Side-chain replacements in an antibody Fv against a sea urchin fatty acid-binding protein-like target

The starting design was an antibody Fv with these heavy (HC) and light (LC) variable domains: VH: EVQLLESGGDLIQPGGSLRLSCAASGVTIKYFSMSWVRQAPGKGLEWVSIIHENGDDDYADSVKGRFTISRDNSKNTLYLQMHSLRAEDTAVYYCARILFIPSDDVWGKGTTVTVSS VL: DIVMTQSPSFLSASVGDRVTITCRASQGINKYLAWYQQKPGKAPKLLIQASSLLASGVPSRFSGSGSGTEFTLTISSLQPEDFATYYCQQANEPPLTFGQGTKVEIK

Its target was a fatty acid-binding protein-like sequence from Euechinoidea: MAAEGEAQVPNFTGYWKLERNDENFDKYLQEVGVNFVMRKVIKNASMYQDIEQDGNNFKLKVILPVATQELTFTVGEEFEFYHSFRKMTIRRIAKWEATALVTRPVSDDKDPTERRELDGEFLVLTLTKGSVSTKRYFKRATKK

The two are predicted to dock like this:
Amino acid sequence: MAAEGEAQVPNFTGYWKLERNDENFDKYLQEVGVNFVMRKVIKNASMYQDIEQDGNNFKLKVILPVATQELTFTVGEEFEFYHSFRKMTIRRIAKWEATALVTRPVSDDKDPTERRELDGEFLVLTLTKGSVSTKRYFKRATKK
Amino acid sequence: EVQLLESGGDLIQPGGSLRLSCAASGVTIKYFSMSWVRQAPGKGLEWVSIIHENGDDDYADSVKGRFTISRDNSKNTLYLQMHSLRAEDTAVYYCARILFIPSDDVWGKGTTVTVSS
Amino acid sequence: DIVMTQSPSFLSASVGDRVTITCRASQGINKYLAWYQQKPGKAPKLLIQASSLLASGVPSRFSGSGSGTEFTLTISSLQPEDFATYYCQQANEPPLTFGQGTKVEIK
């Protein structure tokens, strides 16, 4: 019998709908410099993540009421993300930390860390800036 | 093309009431915070009120208790209900989507309210 | 309420001049400060957000700086189309108050 001692990476493939934010989300938005009006807009917005994953290769769509953002990246390789509010391109890199997918900025230490992990029925997105962290909870939904 | 078009401005006596409307096209106002800003003749800009997607609102102190912001999402229309009007409420009233981000604001052309005996 | 005070109220200048307008908040507003340009009979036009971020299509001769309570708008080389009234507005907390305005006129 051949040994299969290789740990499997989680598969985040799915169409995920934002169900709730935790109590720290407003504080997190303040920490990243989001003004009062935009905090109201963001907190009330519906959001979907449409994730296609093949091992370490990802195609991720963030679907908002008035915009869709699309990223393609490979774990371990730098990729670019255009931040429309800051009007700048940010370089990021993703890596596995145990069963979590963690994306960090390469050169802009002011850009937050994004952590994705599965917890029961939820895809949990943890956003961290400095000492402030917040969780956003997504549940599988049906694509029309 | 995004457009905001105000209406309902009029000449009215002190103590009167008036409702301003703002019809939006090319944008779904439901998803945004929407504002009223006014400008008295020869004077500067004055923020009046804001309403958020969830219905929360805020007002300038000068209009609190007299003005009510609202919207009808099915008509894509923002309103300002004004009561107990005073001479100092005389102004051009602008409907606006102001998000305080580097993209463009959206402003209407304004509607004029004149409060005079 | 946060009071926004601009200085000067009037400014007379020539094409090519460097122009500086200041806006002072009565309490700290972090960097949540916008600058607007308004010409007679027109709605205001956004110039700068978050104290220093140029809005789309705004010429690079415009710049902003400051945080906390003291903010400046600078026009490095005044152009004929820059003769207008300028306003600051704070976005830290409601009421989202404007400054009283600064009219920039031809000398």
């Amino acid at each position: 019998m051949a040994a299969e001692g290789e740990a499997q990476v989680p598969n985040f493939t799915g169409y995920w709908k934002l169900e709730r934010n935790d109590e720290n989300f407003d504080k997190y938005l303040q920490e990243v410099g989001v003004n009062f009006v935009m905090r109201k807009v963001i907190k009330n917005a519906s959001m979907y993540q449409d994730i296609e994953q093949d091992g370490n290769n990802f195609k991720l769509k963030v679907i908002l009421p008035v915009a869709t953002q699309e990223l393609t990246f490979t774990v371990g390789e730098e990729f670019e993300f255009y931040h429309s509010f800051r009007k700048m391109t940010i370089r990021r890199i993703a890596k596995w930390e145990a069963t979590a997918l963690v994306t960090r900025p390469v050169s802009d230490d002011k850009d937050p860390t994004e952590r994705r992990e599965l917890d029961g029925e939820f895809l949990v997105l943890t956003l961290t800036k400095g000492s402030v962290s917040t969780k956003r909870y997504f549940k599988r939904a049906t694509k029309k | 093309e995004v457009q905001l078009l105000e209406s309902g401005g009029d000449l009215i006596q002190p103590g009167g009431s008036l409702r301003l409307s703002c019809a939006a096209s090319g944008v779904t106002i439901k998803y945004f915070s929407m504002s009223w800003v006014r400008q008295a003749p020869g004077k500067g800009l004055e923020w009046v009120s804001i309403i958020h997607e969830n219905g929360d609102d805020d007002y300038a102190d000068s209009v609190k208790g007299r003005f009510t912001i609202s919207r009808d999402n099915s008509k894509n229309t923002l309103y300002l209900q004004m009561h107990s009007l005073r001479a100092e409420d005389t102004a051009v009233y602008y409907c606006a989507r102001i998000l305080f981000i580097p993209s463009d604001d959206v402003w209407g052309k304004g509607t004029t309210v004149t409060v005079s005996s | 309420d946060i009071v926004m005070t601009q200085s000067p109220s009037f400014l007379s200048a020539s094409v090519g001049d460097r122009v500086t307008i200041t806006c002072r908040a009565s309490q700290g507003i972090n960097k949540y400060l916008a600058w607007y340009q308004q010409k007679p009979g027109k709605a205001p036009k956004l110039l700068i957000q978050a104290s220093s971020l140029l809005a789309s299509g705004v010429p690079s001769r415009f710049s902003g700086s400051g945080s906390g309570t003291e903010f400046t708008l600078t026009i490095s080389s005044l152009q004929p189309e820059d003769f207008a009234t300028y306003y600051c507005q704070q976005a830290n907390e409601p009421p989202l108050t404007f400054g009283q305005g600064t009219k920039v006129e031809i000398k």

All structures were modeled, so every binding effect is a prediction rather than a measurement. Numbering is sequential along each chain.

The Fv sat mainly over a helical stretch of the target and the loop preceding it. LC Y32 covered target G33, V34 and N35, while HC L99, F100 and I101 in CDR-H3 together met target N35, V37, M38 and F85. CDR-H2 faced target V37, K40 and N44, and CDR-H1 reached target P65 and V66. Each step modified the parent, meaning the best design up to that point.

Step 1. When LC Y32F was introduced, predicted affinity rose. This CDR-L1 ring lay against target G33, V34 and N35 with or without its hydroxyl. The contacts did not explain the gain, although burying a hydroxyl may have carried a cost. The variant became the parent.

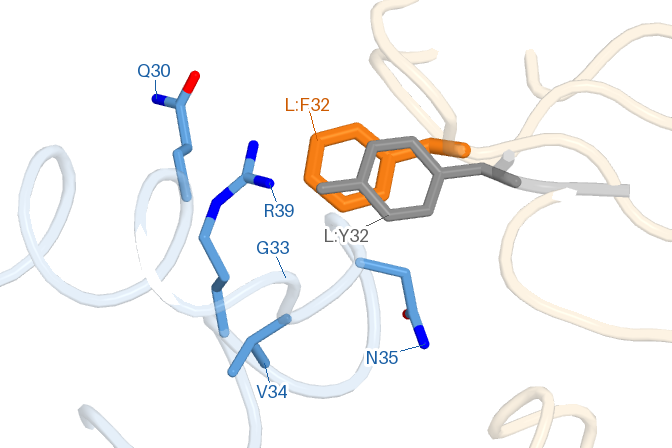
LC Y32F beside target G33, V34 and N35, with the old side chain gray, the new one orange and target residues blue. Dashes in these pictures mark polar contacts in a single prediction; only those that persist from model to model count as bonds in the text.

Step 2. Relative to the parent, HC S33N + LC N30M seemed to strongly disfavor complex formation, and the variant could not be modeled in a reliable position. HC S33 in CDR-H1 had grazed target V37, K40 and V41, whereas LC N30 in CDR-L1 had made no lasting contact. Crowding by asparagine was a possible but untested cause.

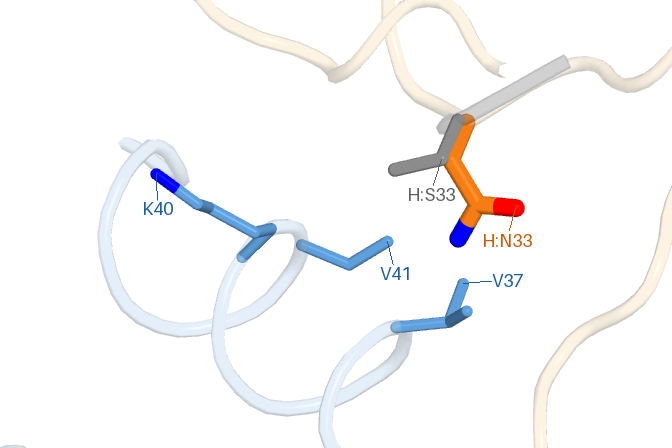
HC S33N near target V37, K40 and V41, with the variant superimposed on the parent's pose.

Step 3. HC N54D + HC I98A + HC F100G + LC Q49L left the predicted hold looser. Glycine gave up the ring's packing against target N35 and V37 and only brushed target M38 and F85. HC D54 and A98 kept their predecessors' contacts, and framework residue LC L49 gained target F85. Losing the ring may have outweighed that addition.

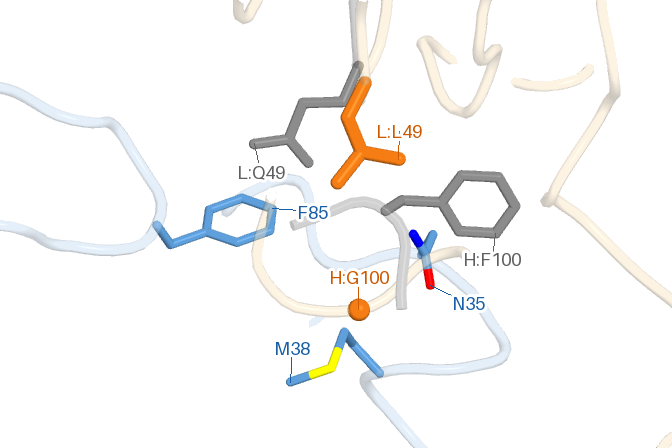
HC F100G + LC Q49L near target N35, M38 and F85, with the parent superimposed on the new pose.

Step 4. For HC H52Y + LC F32Y + LC A91S + LC E93T, the computed consequence was much poorer binding. In the parent, HC H52 met target K40, and in CDR-L3, LC A91 shared a backbone hydrogen bond with target F36, which LC E93 skimmed. The set reversed step 1, but without a dependable pose the loss could not be apportioned.

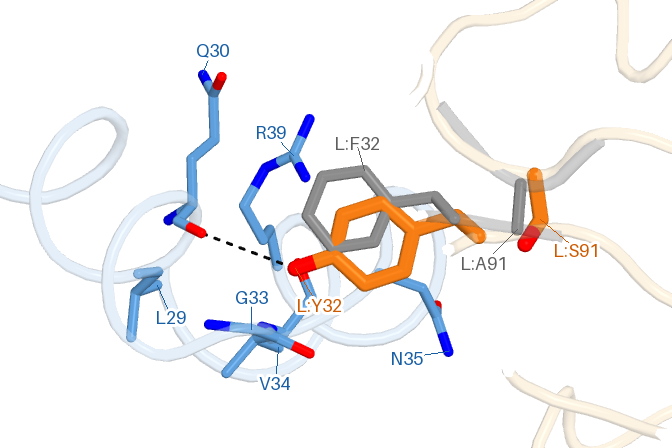
LC F32Y + LC A91S near target Q30, G33, V34, N35 and R39.

Step 5. When HC I98Q + HC F100R + LC N30G + LC F32Y were introduced, predicted affinity fell sharply, and the binding position became uncertain. HC I98 and F100 had both bordered target V37, so polar or charged side chains may have suited that surface poorly, though neither replacement was tested alone.

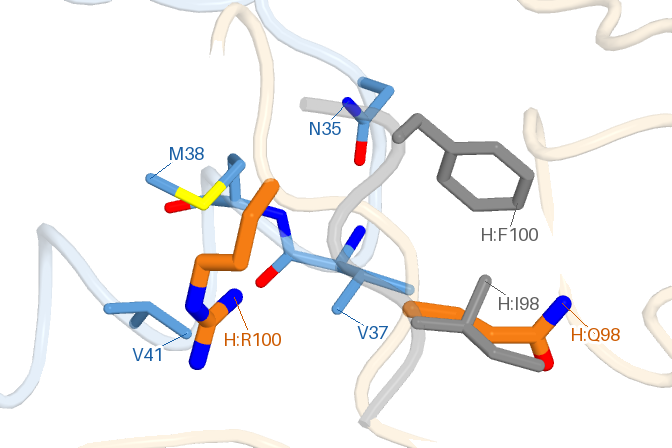
HC F100R + HC I98Q near target N35, V37, M38 and V41, with the variant superimposed on the parent's pose.

Step 6. Compared with the parent, HC F100Y was predicted to disfavor complex formation. The ring moved from target N35 and V37 to M38 and V41, while HC L99 and I101 both lost target M38. The added hydroxyl apparently unsettled CDR-H3 packing on this largely nonpolar patch.

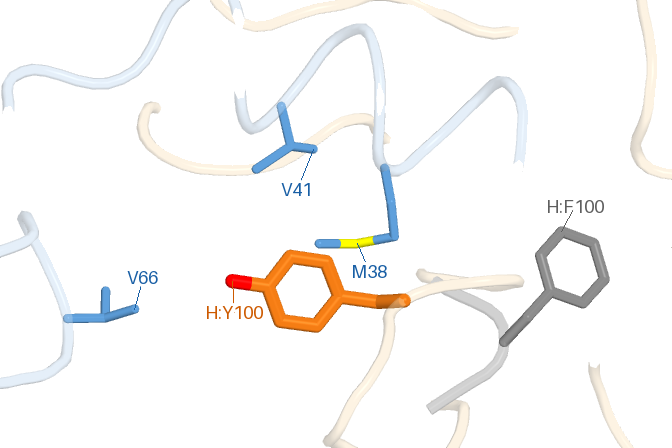
HC F100Y near target M38, V41 and V66, with the parent superimposed on the new pose.

Step 7. HC E53S + HC N54L + HC F100M + LC F32Y left the modeled hold about as it was. HC S53 made lighter contact with target N44, HC L54 stayed against it, and HC M100 covered target V37, M38 and V41. LC Y32 hydrogen-bonded to the backbone of target Q30 and V34. Gains and losses may have canceled, and the parent was retained.

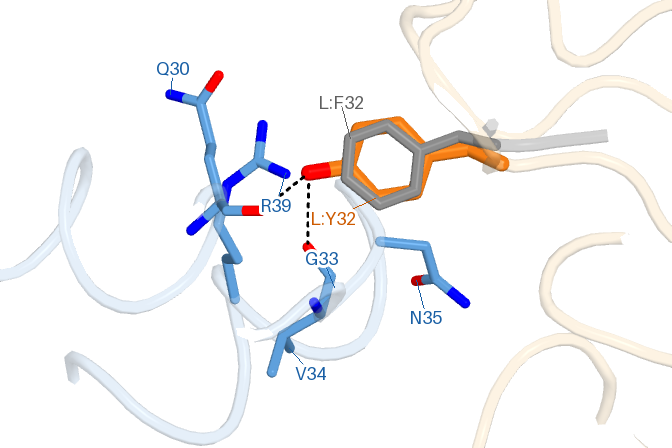
LC F32Y beside target Q30, G33, V34 and N35.

Step 8. For HC E53N + LC E93R, the predicted result was improved binding. In CDR-H2, glutamate had simply rested against target N44, whereas asparagine contacted target V41 and N44 and hydrogen-bonded to their backbone. LC position 93 still only skimmed target F36. An amide can donate hydrogen bonds that a carboxylate cannot, a plausible explanation that was not isolated. Both replacements were carried forward.

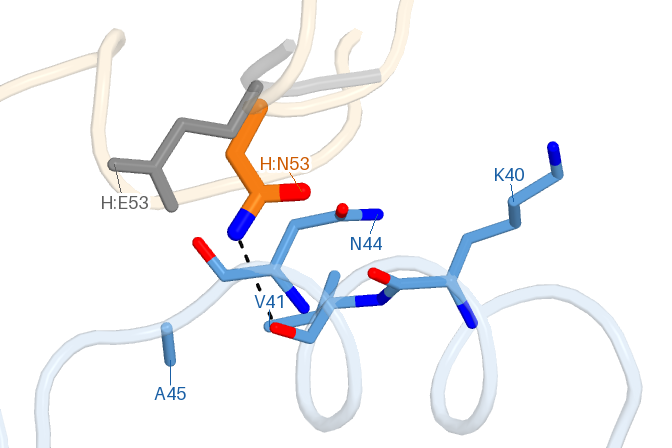
HC E53N beside target K40, V41, N44 and A45.

Step 9. With HC F32M + HC N53Q + HC F100N + LC N92K in place, computed affinity dropped steeply. HC M32 in CDR-H1 lost target V66, and the longer HC Q53 bonded to target N44 but no longer V41. HC N100 exchanged contacts with target N35 and V37, including a backbone hydrogen bond, for target M38. A new bond from the LC K92 backbone to target R39 evidently did not compensate.

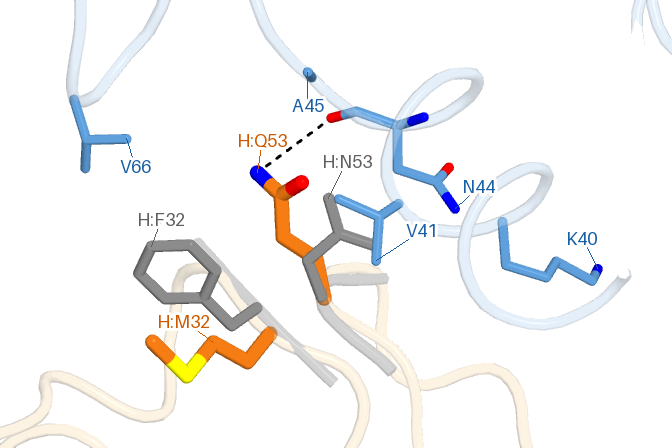
HC N53Q + HC F32M near target V41, N44 and V66.

Step 10. Relative to the parent, HC N53S + LC A91T appeared to disfavor the modeled complex. Serine, perhaps too short, lost the hydrogen bonds to target V41 and N44, while LC T91 kept the backbone bond to target F36. HC F100 also lost its bond to target N35, so the cause may have been shared.

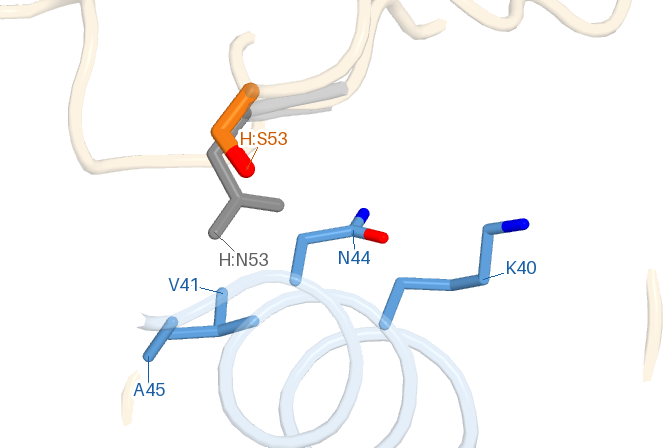
HC N53S beside target K40, V41, N44 and A45.

Step 11. HC I101L left the predicted hold essentially unchanged. Leucine met target M38 and F85 as isoleucine had, consistent with their similar size and hydrophobicity, although neighboring CDR-H3 contacts shifted. The variant was not adopted.

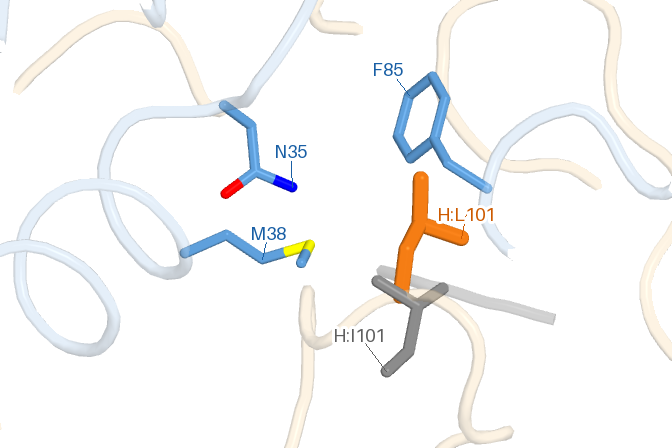
HC I101L beside target N35, M38 and F85.

Step 12. For HC D57T + HC D58Y + LC F32H + LC L53I, the prediction was far weaker binding, with no trustworthy placement of the Fv. HC D57 and D58 in CDR-H2 and LC L53 in CDR-L2 had made little or no contact. A polar histidine against target G33, V34 and N35 was therefore a reasonable suspect, but unproven.

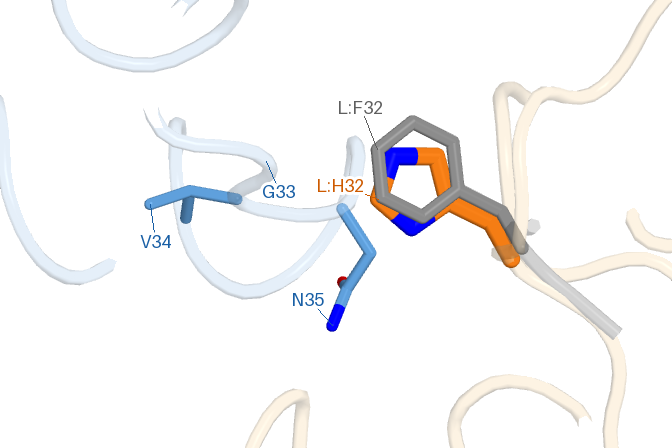
LC F32H near target G33, V34 and N35, with the variant superimposed on the parent's pose.

Step 13. When HC S33A was introduced, predicted affinity fell. Serine and alanine both made only glancing contact with target V37 and V41, so the contacts did not account for the loss.

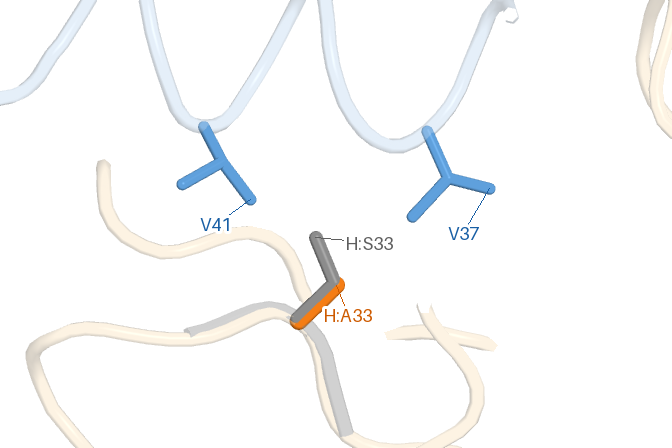
HC S33A beside target V37 and V41.

Step 14. Compared with the parent, LC F32L was expected to disfavor complex formation. Leucine kept target N35 but lost G33 and V34, suggesting that a flat ring covered this loop better than a branched side chain.

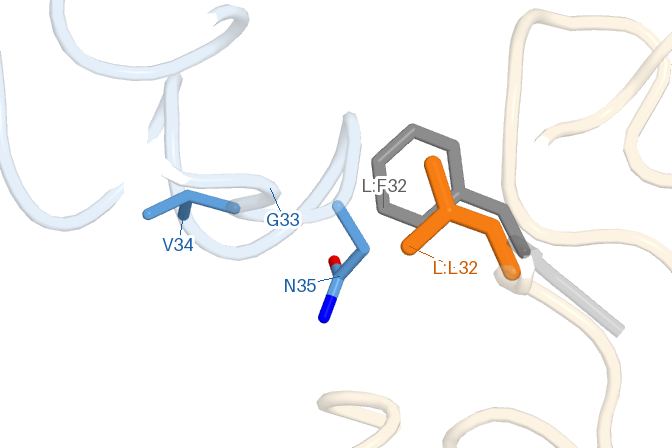
LC F32L beside target G33, V34 and N35.

Step 15. HC H52F + HC I98D + HC I101L + HC P102D left the predicted hold tighter. HC F52 kept target K40 and added V37, which HC D98 grazed as isoleucine had. HC L101 moved from target M38 and F85 to S84. HC D102 stayed against target K87 and gained a backbone-to-backbone hydrogen bond with target S84, while HC L99 and F100 lost their bonds to target N35. Broader nonpolar packing and release of the proline constraint may both have helped, but no single replacement could be credited. All were kept.

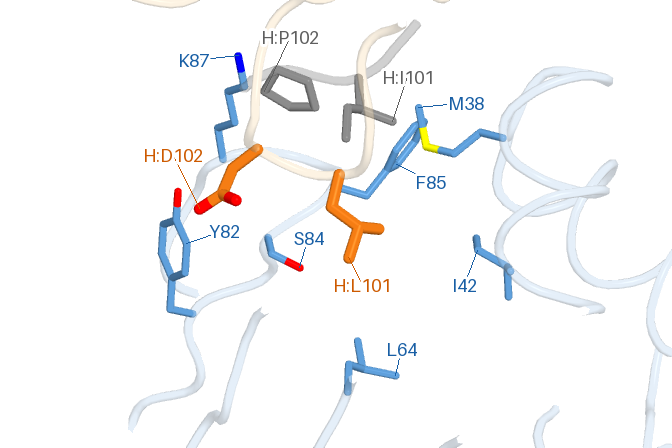
HC I101L + HC P102D near target M38, S84, F85 and K87, with the parent superimposed on the new pose.

The best design combined steps 1, 8 and 15. It had a confidently modeled interface and was predicted to bind far better than the start. Its sequence was: VH: EVQLLESGGDLIQPGGSLRLSCAASGVTIKYFSMSWVRQAPGKGLEWVSIIFNNGDDDYADSVKGRFTISRDNSKNTLYLQMHSLRAEDTAVYYCARDLFLDSDDVWGKGTTVTVSS VL: DIVMTQSPSFLSASVGDRVTITCRASQGINKFLAWYQQKPGKAPKLLIQASSLLASGVPSRFSGSGSGTEFTLTISSLQPEDFATYYCQQANRPPLTFGQGTKVEIK

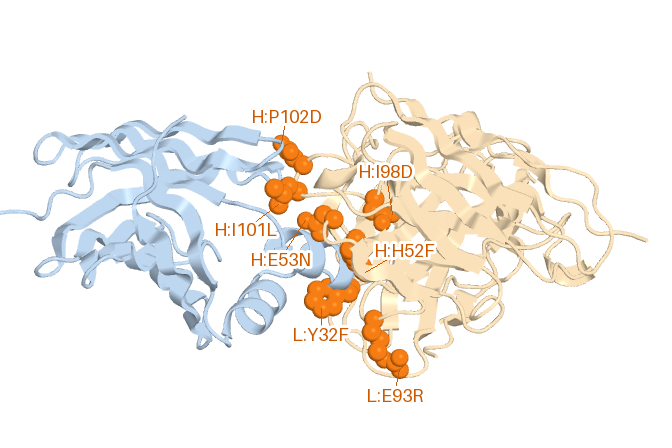
The final complex, with the target pale blue, the binder pale orange and side chains differing from the start as orange spheres.

Overall, the predictions favored nonpolar cover for target V37, M38 and V41, supplied by HC I50, F52, L99 and F100 and LC L96. They preferred phenylalanine to tyrosine or leucine at LC 32, over target G33 to N35, and phenylalanine to tyrosine at HC 100, where methionine was tolerated in one combination. HC 101 accepted isoleucine or leucine.

Around this core, the favored design placed a short amide at HC 53 against the target V41 and N44 backbone, and acidic HC D56 and D104 in salt bridges with target K40 and K87, respectively. The predictions argued against replacing HC S33. They also disfavored glycine, asparagine or arginine at HC 100, and serine or glutamine in place of HC N53, although that evidence came only from combined replacements.